# Substitutions in a nanobody against a HEPN domain protein

The target was a HEPN domain-containing protein from Enterobacterales, possibly one domain of a longer chain, and the binder was a 113-residue nanobody. All structures and binding outcomes here were computed, not measured.

Target sequence: MTIESTDFLRSSEHCLLLDEEVGFRNAVSRAYYAMFHKAGETLESVPCADHNHHANLINYMQGRLGVPVEKISASRLKILAYDLRQMRQARNEADYRLSESKINANVAKEAILTAQHFFKRIS

Starting nanobody: DVQLVESGGGLVQPGGSLRLSCAASESIDSFFRMAWYRQGPGEQRELVAVISILGFRYYADSVKGRFTISRDNAKNMVYLLMSNLRPEDTAVYYCNRLDEEPWGQGTQVTVSS

Here is the predicted structure of the unmutated complex.
């Protein structure tokens, strides 16, 4: 394997240092992908899906695809799923809403903190 | 460190309503998310509702359709409007931004006939 979830988190932190809107947007986007891939690396029983792997993962963590069979509790997985969903929506804003955005340096810093918290809590 | 103070809890009959308030010691304008959690007797703290900096809202399935989270950034306030309350909503309610220390003292909500 050439890269892993921590590489996306490092990329997010690097993008923050750009200190301009595109850097802040990329920091948010990479923080989300760090979280998404960290969950994929950590969770053992995520069902296979043909489409929409992001929704599949979130639904699994929420218990919508049956009771999760994981080392961490179902209640913690639900909390982490809400964080992941919030970050997915922020990524959608960062990547696709090119005209008006409220993403600034403080939002990007908070996104990185959210991803770091996620890494701690899912492990 | 941001201090968060919860208020507005109380004793209410099933089907009743309450509005919880969370006062922040600093501006919340840039906080990526604000959330309400609750902890019932002998239970783990659970996420109840989230509002993001971009205005997106999420609710736990157990409260969806009955609870509404909102934020007033100008007043540094986050609210939880609870309606159609049930005995299982009995808990200490906390607001928090990152599910980390420090937690406030919370505000007790008791739903009992």
């Amino acid at each position: 394997m050439t890269i892993e979830s921590t590489d996306f988190l490092r990329s997010s932190e690097h993008c923050l240092l750009l200190d301009e809107e595109v850097g802040f947007r990329n920091a948010v986007s990479r923080a989300y992908y760090a979280m998404f891939h960290k969950a994929g690396e950590t969770l053992e029983s995520v069902p296979c899906a043909d489409h929409n792997h992001h929704a599949n993962l979130i639904n699994y963590m929420q218990g919508r695809l049956g009771v999760p069979v994981e080392k961490i509790s179902a209640s913690r997985l639900k909390i982490l799923a809400y964080d992941l969903r919030q970050m997915r929506q922020a990524r959608n804003e960062a990547d696709y809403r090119l005209s008006e955005s409220k993403i600034n340096a403080n939002v990007a810093k908070e996104a990185i903190l959210t991803a770091q918290h996620f890494f701690k809590r899912i492990s | 460190d941001v201090q968060l103070v919860e208020s507005g809890g109380g004793l209410v009959q099933p089907g009743g309503s309450l509005r919880l308030s969370c006062a922040a010691s600093e501006s919340i304008d840039s906080f990526f998310r604000m959330a309400w959690y609750r902890q019932g007797p002998g239970e783990q703290r659970e996420l109840v509702a989230v509002i993001s900096i971009l205005g997106f809202r999420y609710y736990a399935d157990s409260v969806k359709g009955r609870f509404t989270i909102s934020r007033d950034n100008a007043k540094n306030m986050v609210y939880l409007l609870m309606s159609n309350l049930r005995p299982e909503d009995t808990a200490v309610y906390y607001c928090n931004r990152l599910d980390e220390e420090p937690w406030g003292q919370g505000t007790q909500v008791t739903v009992s006939s």

Residues are numbered sequentially along each chain, without an antibody numbering scheme.

The starting design lay against a mostly helical surface, using all three of its binding loops (CDRs) and some framework. CDR1 reached the target's Asp83, Met87, Ala90 and the stretch from Asn106 to Glu110. CDR2 ran along the target helix from Tyr82 to Glu93, while CDR3 met the target's Glu110, His117 and Arg121. In the framework, the binder's Leu47 rested on the target's Ile79 and Tyr82, and its Asp61 paired with the target's Arg64.

Each candidate made one substitution in the best design so far and was compared with it.

## 1. Arg97→Tyr

The binder's Arg97, in CDR3, formed a salt bridge with the target's Glu110. The tyrosine variant was predicted to bind worse. It had no reliable modelled placement on the target. Tyrosine carries no positive charge, so losing the ion pair was a likely cause.

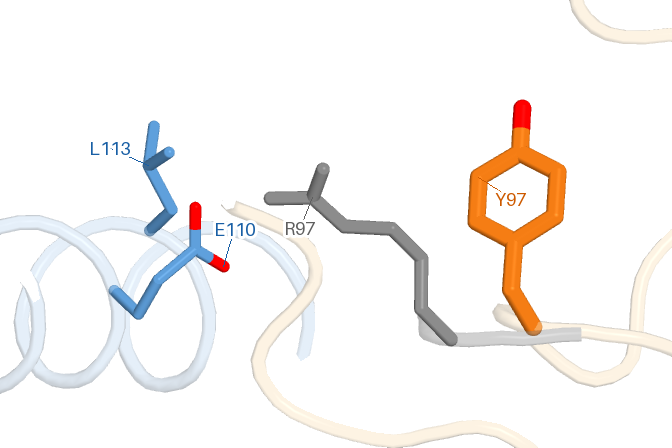
Arg97→Tyr near the target's Glu110 and Leu113, with the old side chain gray, the new one orange and target residues blue. In every panel, a dashed line is a polar contact in that particular model; the description keeps to bonds found in a majority of the models.

## 2. Tyr59→Val

Tyr59, in the binder's CDR2, had no consistent contact with the target. With valine there, predicted affinity held. Valine made no lasting contact either, although the binder's Arg33 added packing against the target's Asp83. Position 59 probably lay outside the working interface.

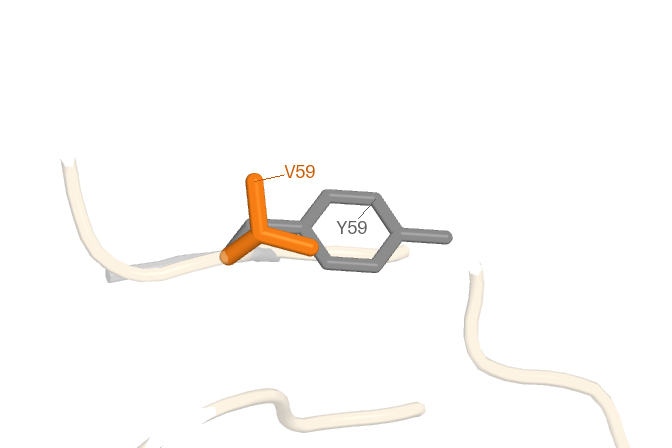
Tyr59→Val, with no target residue close enough to be drawn.

## 3. Phe32→Val

The binder's Phe32, in CDR1, nestled among the target's Met87, Ala90, Val107 and Glu110. The computed verdict on valine was a loss. How this variant would sit was uncertain. Valine is hydrophobic but short, and probably could not fill the space the ring had occupied.

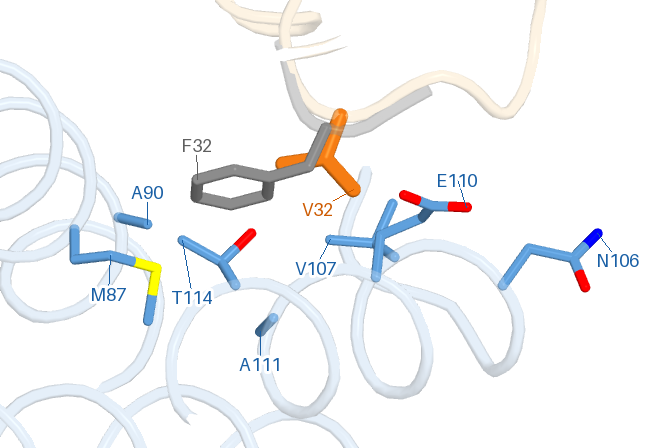
Phe32→Val, laid onto the earlier pose, near the target's Met87, Ala90, Val107 and Glu110.

## 4. Arg33→Trp

Arg33, also in CDR1, made a salt bridge to the target's Asp83. Tryptophan diminished predicted affinity relative to the best design so far. No trustworthy arrangement of the complex emerged. The bulky double ring may have been hard to accommodate, but this candidate could not separate shape from loss of charge.

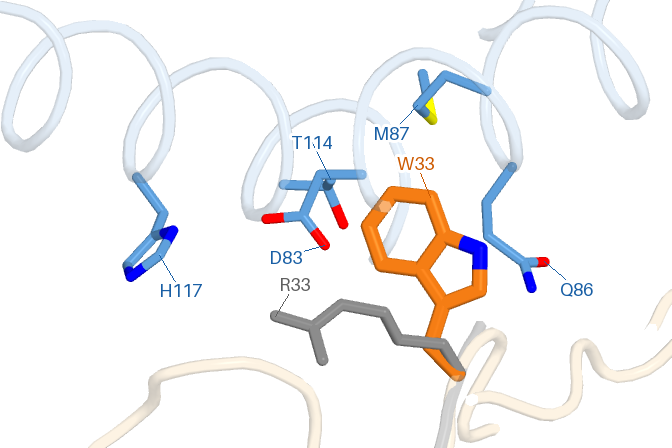
Arg33→Trp, laid onto the earlier pose, near the target's Asp83, Gln86 and Met87.

## 5. Ser30→Arg

The binder's Ser30, in CDR1, rested against the target's Asn106. The arginine variant was predicted to bind no differently. Arginine only grazed Asn106 and Glu110, and the binder's Phe32 lost its packing on the target's Val107. Placing a positive charge near an acid apparently achieved little without a salt bridge forming.

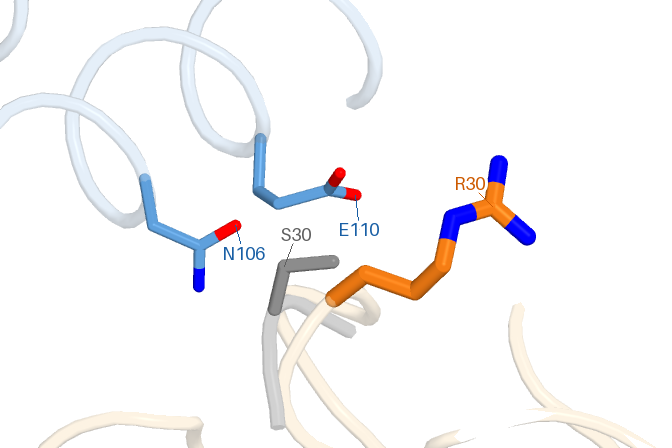
Ser30→Arg near the target's Asn106 and Glu110, with the old binder laid onto the new pose.

## 6. Phe32→Met

This candidate put methionine in place of the ring that touched the target's Met87, Ala90, Val107 and Glu110. Predicted affinity decreased. The variant's position on the target was left in doubt. Methionine is longer than valine but narrow and flexible, suggesting that greasy bulk could not replace a flat, rigid ring here.

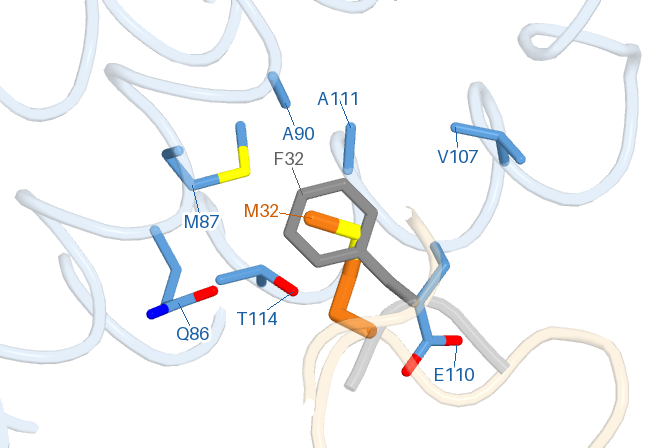
Phe32→Met among the target's Met87, Ala90, Val107 and Glu110.

## 7. Tyr58→Arg

Tyr58, in the binder's CDR2, lay against the target's Tyr82 and Arg85. Arginine came out as a predicted loss. No dependable bound structure was obtained. The substitution removed an aromatic surface and put a positive charge near Arg85, and either could have been responsible.

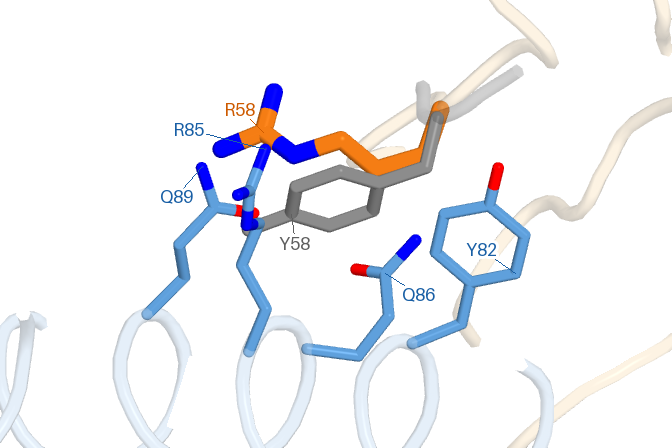
Tyr58→Arg near the target's Tyr82, Arg85, Gln86 and Gln89.

## 8. Asp99→Gln

The binder's Asp99, in CDR3, formed a salt bridge with the target's Arg121. Predicted affinity was retained with glutamine. The neutral side chain merely brushed the target's Ile79, His117 and Arg121. The ion pair therefore seemed dispensable, as such pairs often are when water competes for both charges.

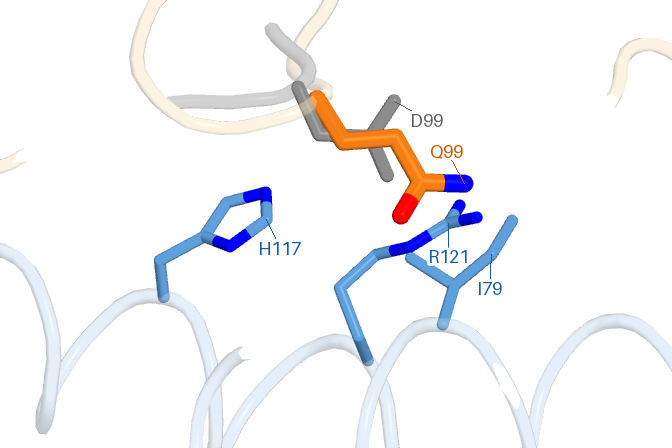
Asp99→Gln near the target's Ile79, His117 and Arg121.

## 9. Glu100→Ile

Glu100, next along CDR3, leaned on the target's His117. The isoleucine variant was expected to bind about as well. It kept only a faint contact with His117, so it probably buried too little surface for its hydrophobicity to help.

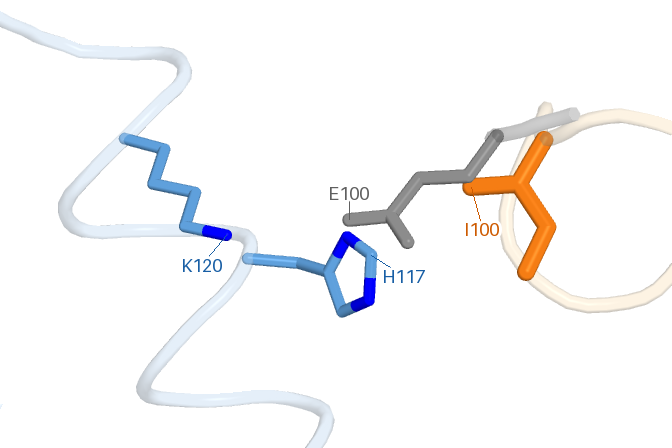
Glu100→Ile near the target's His117 and Lys120.

## 10. Phe32→Tyr

Tyrosine added a hydroxyl to the binder ring seated among the target's Met87, Ala90, Val107 and Glu110. As a result, computed affinity fell. The complex could not be modelled with certainty. A hydroxyl needs both room and a hydrogen-bond partner, and this largely nonpolar site may have offered neither. All three replacements suggested a close fit to phenylalanine.

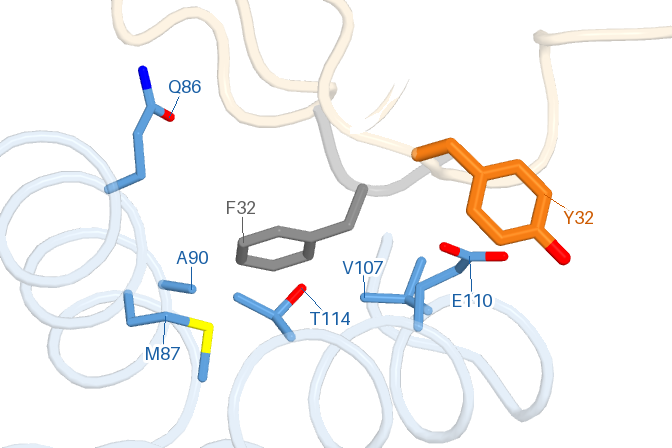
Phe32→Tyr, laid onto the earlier pose, near the target's Met87, Ala90, Val107 and Glu110.

## 11. Leu98→Phe

The binder's Leu98, in CDR3, made a backbone hydrogen bond to the target's His117. The predicted verdict on phenylalanine was a gain, and the substitution was carried forward.

Phe98 kept that bond and packed against the target's Leu113, Thr114 and His117, probably covering helix surface that leucine had left unused. Elsewhere, the binder's Tyr58 reached the target's Ile79, and its Glu100 paired with the target's Lys120. The binder's Ile53 and Leu54 lost their packing on the target's Val107 and Ala90, respectively.

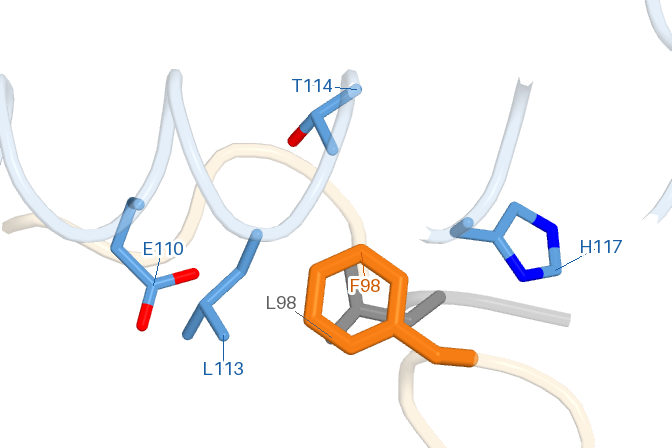
Leu98→Phe near the target's Glu110, Leu113, Thr114 and His117.

## 12. Phe56→Met

Phe56, in CDR2, now touched the target's Gln86 and Gln89 and made a backbone hydrogen bond to its Tyr82. Methionine improved predicted affinity over the best design so far and was kept.

Met56 preserved the backbone bond and lay along the target's Tyr82, Arg85 and Gln86, although the binder's Ser52 lost a hydrogen bond to Gln86. A flexible chain may have followed these side chains more closely than a rigid ring could.

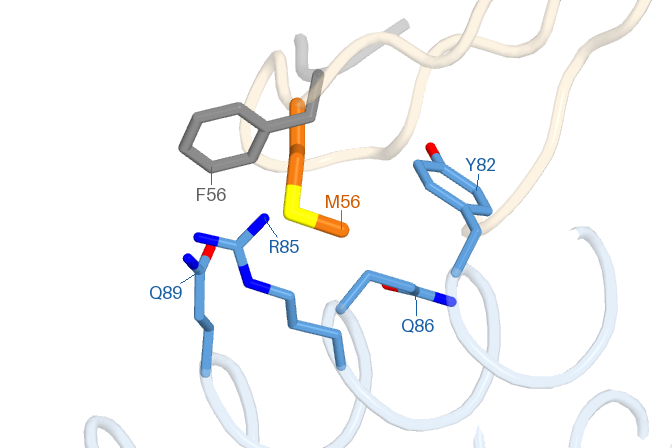
Phe56→Met near the target's Tyr82, Arg85, Gln86 and Gln89.

## 13. Ile53→Leu

The binder's Ile53, in CDR2, only just reached the target's Val107. The leucine variant was predicted to bind much the same and was not kept. Leucine did pack on Val107, and the binder's Phe32 gained a backbone hydrogen bond to the target's Gln86. These contacts did not explain the unchanged outcome.

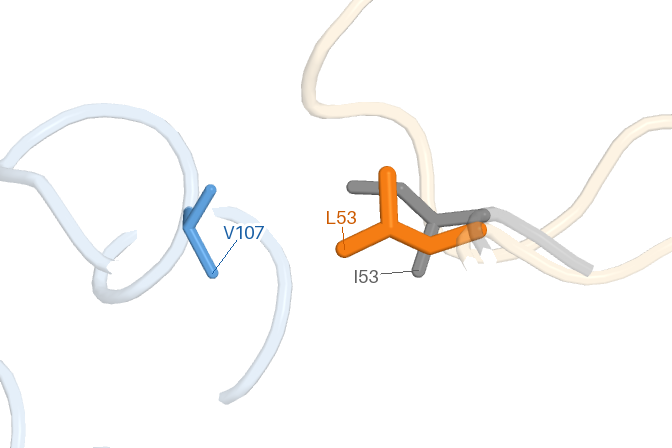
Ile53→Leu beside the target's Val107.

## 14. Phe31→Met

Phe31, in the binder's CDR1, lay against the target's Glu110. With methionine, modelled affinity held steady. The same contact remained, suggesting that this position, unlike its neighbour Phe32, did not need a ring.

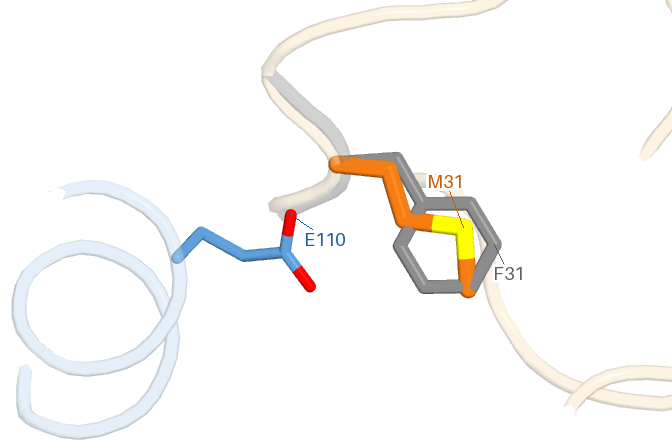
Phe31→Met beside the target's Glu110.

## 15. Leu54→Phe

The binder's Leu54, in CDR2, was by now resting on the target's Gln89. Phenylalanine was judged a predicted gain and joined Phe98 and Met56 in the best design so far.

The ring spanned the target's Gln89, Ala90 and Glu93. Its broader face probably suited this stretch of helix, where a small alanine leaves room and the longer polar side chains offer nonpolar stems.

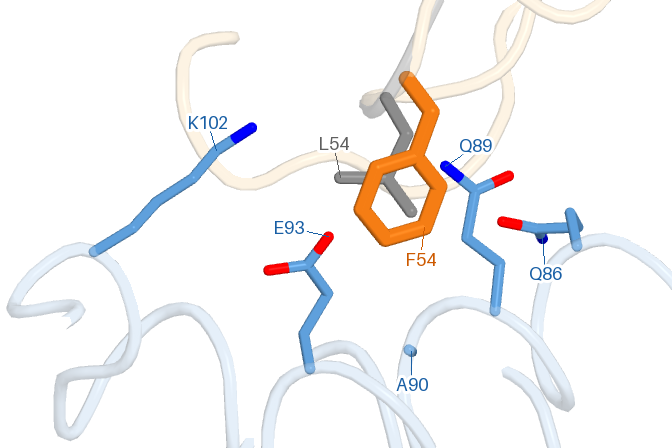
Leu54→Phe near the target's Gln89, Ala90, Glu93 and Lys102.

## 16. Arg57→Thr

Arg57, in the binder's CDR2, skimmed the target's Tyr82. Threonine left predicted affinity about where it was. Its contact with Tyr82 was equally marginal, so side-chain length and charge seemed unimportant here. A salt bridge from the binder's Glu100 to the target's Lys120 reappeared without evident benefit.

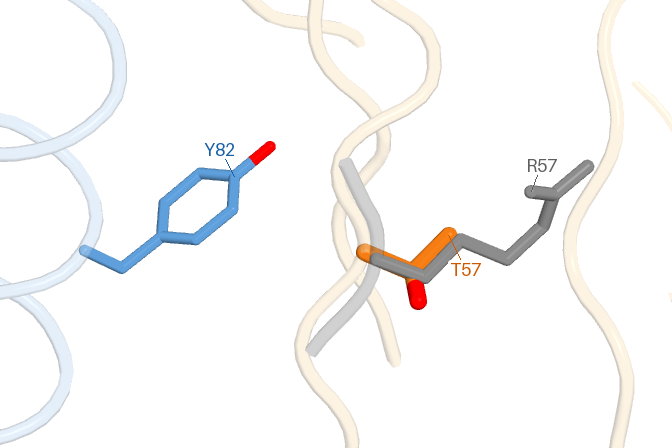
Arg57→Thr beside the target's Tyr82.

## 17. Arg33→Phe

The binder's Arg33 still paired with the target's Asp83. The phenylalanine variant was predicted to bind no differently, and arginine stayed.

The ring packed against the target's Tyr82, Asp83, Gln86 and Thr114, and the binder's Ser52 regained its hydrogen bond to Gln86. Three binder–target contacts disappeared: Phe32 packing on Gln86, Met56 packing on Arg85, and the Asp99–Arg121 salt bridge. Packing could apparently stand in for arginine's charge. Size thus became the likelier explanation for the tryptophan result, although that was tested in an earlier design.

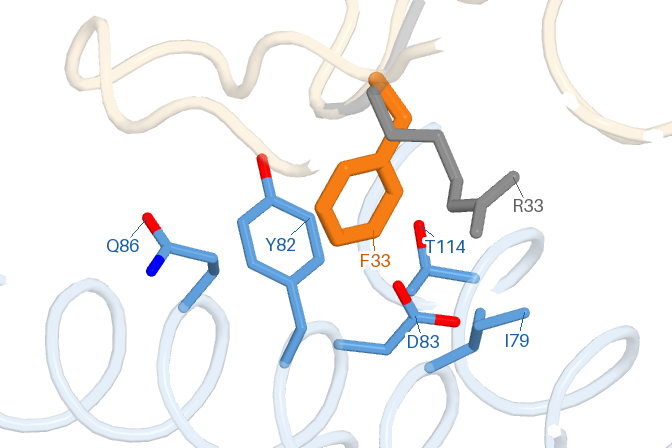
Arg33→Phe near the target's Tyr82, Asp83, Gln86 and Thr114.

## 18. Ile53→Leu

With Phe54 beside it, the binder's Ile53 made only glancing contact with the target's Gln86 and Lys102. On changing it to leucine, predicted affinity increased, and the substitution was kept.

Leu53 packed on the target's Val107. The binder's Met56 also reached the target's Gln89, while the Asp99–Arg121 salt bridge was lost. The same substitution had been neutral beside Leu54, so the neighbouring ring may have shifted the loop to where leucine's shape was more useful.

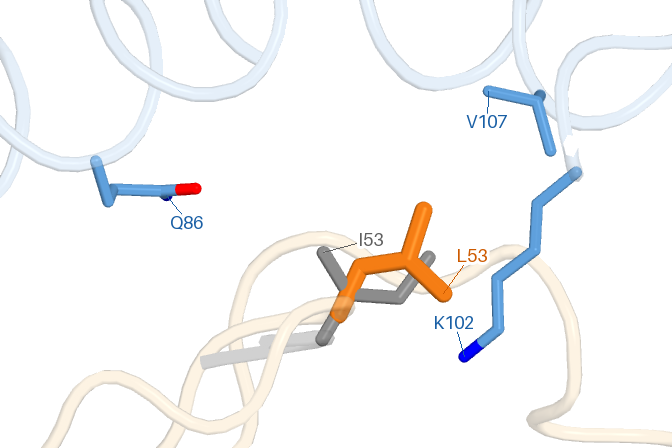
Ile53→Leu near the target's Gln86, Lys102 and Val107.

## 19. Phe31→Trp

The binder's Phe31 still rested on the target's Glu110. The computed verdict on tryptophan was a loss. It touched the same residue, so the contacts offered no explanation. Since methionine had been tolerated, excess bulk was one possibility.

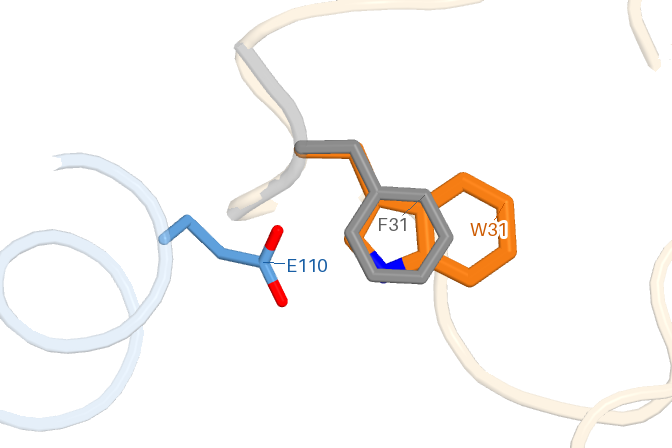
Phe31→Trp beside the target's Glu110.

## The resulting design

The best design overall was candidate 18, carrying Ile53→Leu, Leu54→Phe, Phe56→Met and Leu98→Phe. It was predicted to bind far better than the start, with a confidently modelled interface.

Final nanobody: DVQLVESGGGLVQPGGSLRLSCAASESIDSFFRMAWYRQGPGEQRELVAVISLFGMRYYADSVKGRFTISRDNAKNMVYLLMSNLRPEDTAVYYCNRFDEEPWGQGTQVTVSS

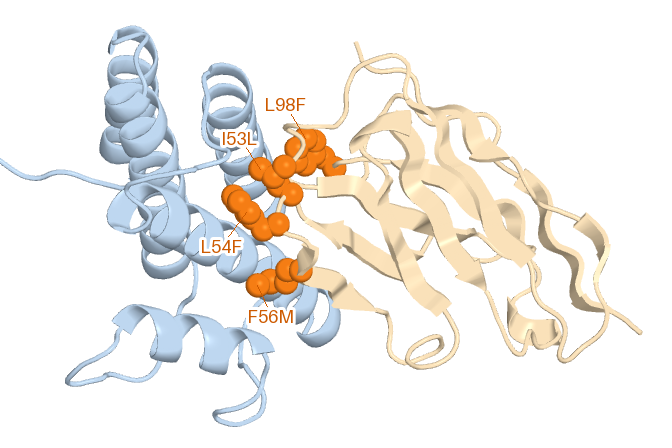
The whole final complex, with the target pale blue, the binder pale orange and the substituted side chains as orange spheres.

## What this target wants from a binder

The predictions favored keeping three binder residues: Phe32 among the target's Met87, Ala90 and Val107; Arg97 paired with its Glu110; and Tyr58 against its Tyr82. They also favored well-fitted hydrophobic side chains along the helices. Phenylalanine at binder position 98 covered the target's Leu113, Thr114 and His117, and another at 54 covered its Gln89, Ala90 and Glu93. Flexible methionine at 56 followed the target from Tyr82 to Gln89, and leucine at 53, reaching its Val107, helped once Phe54 was present.

Binder position 33 accepted either arginine or phenylalanine opposite the target's Asp83. Positions 30, 57, 59, 99 and 100 were indifferent to the single substitution tried at each, and the salt bridge to the target's Arg121 appeared optional.

The predictions argued against valine, methionine or tyrosine at binder position 32, tyrosine at 97, arginine at 58, and tryptophan at 31 or 33. Larger side chains were favored only where they appeared to find more target surface to cover.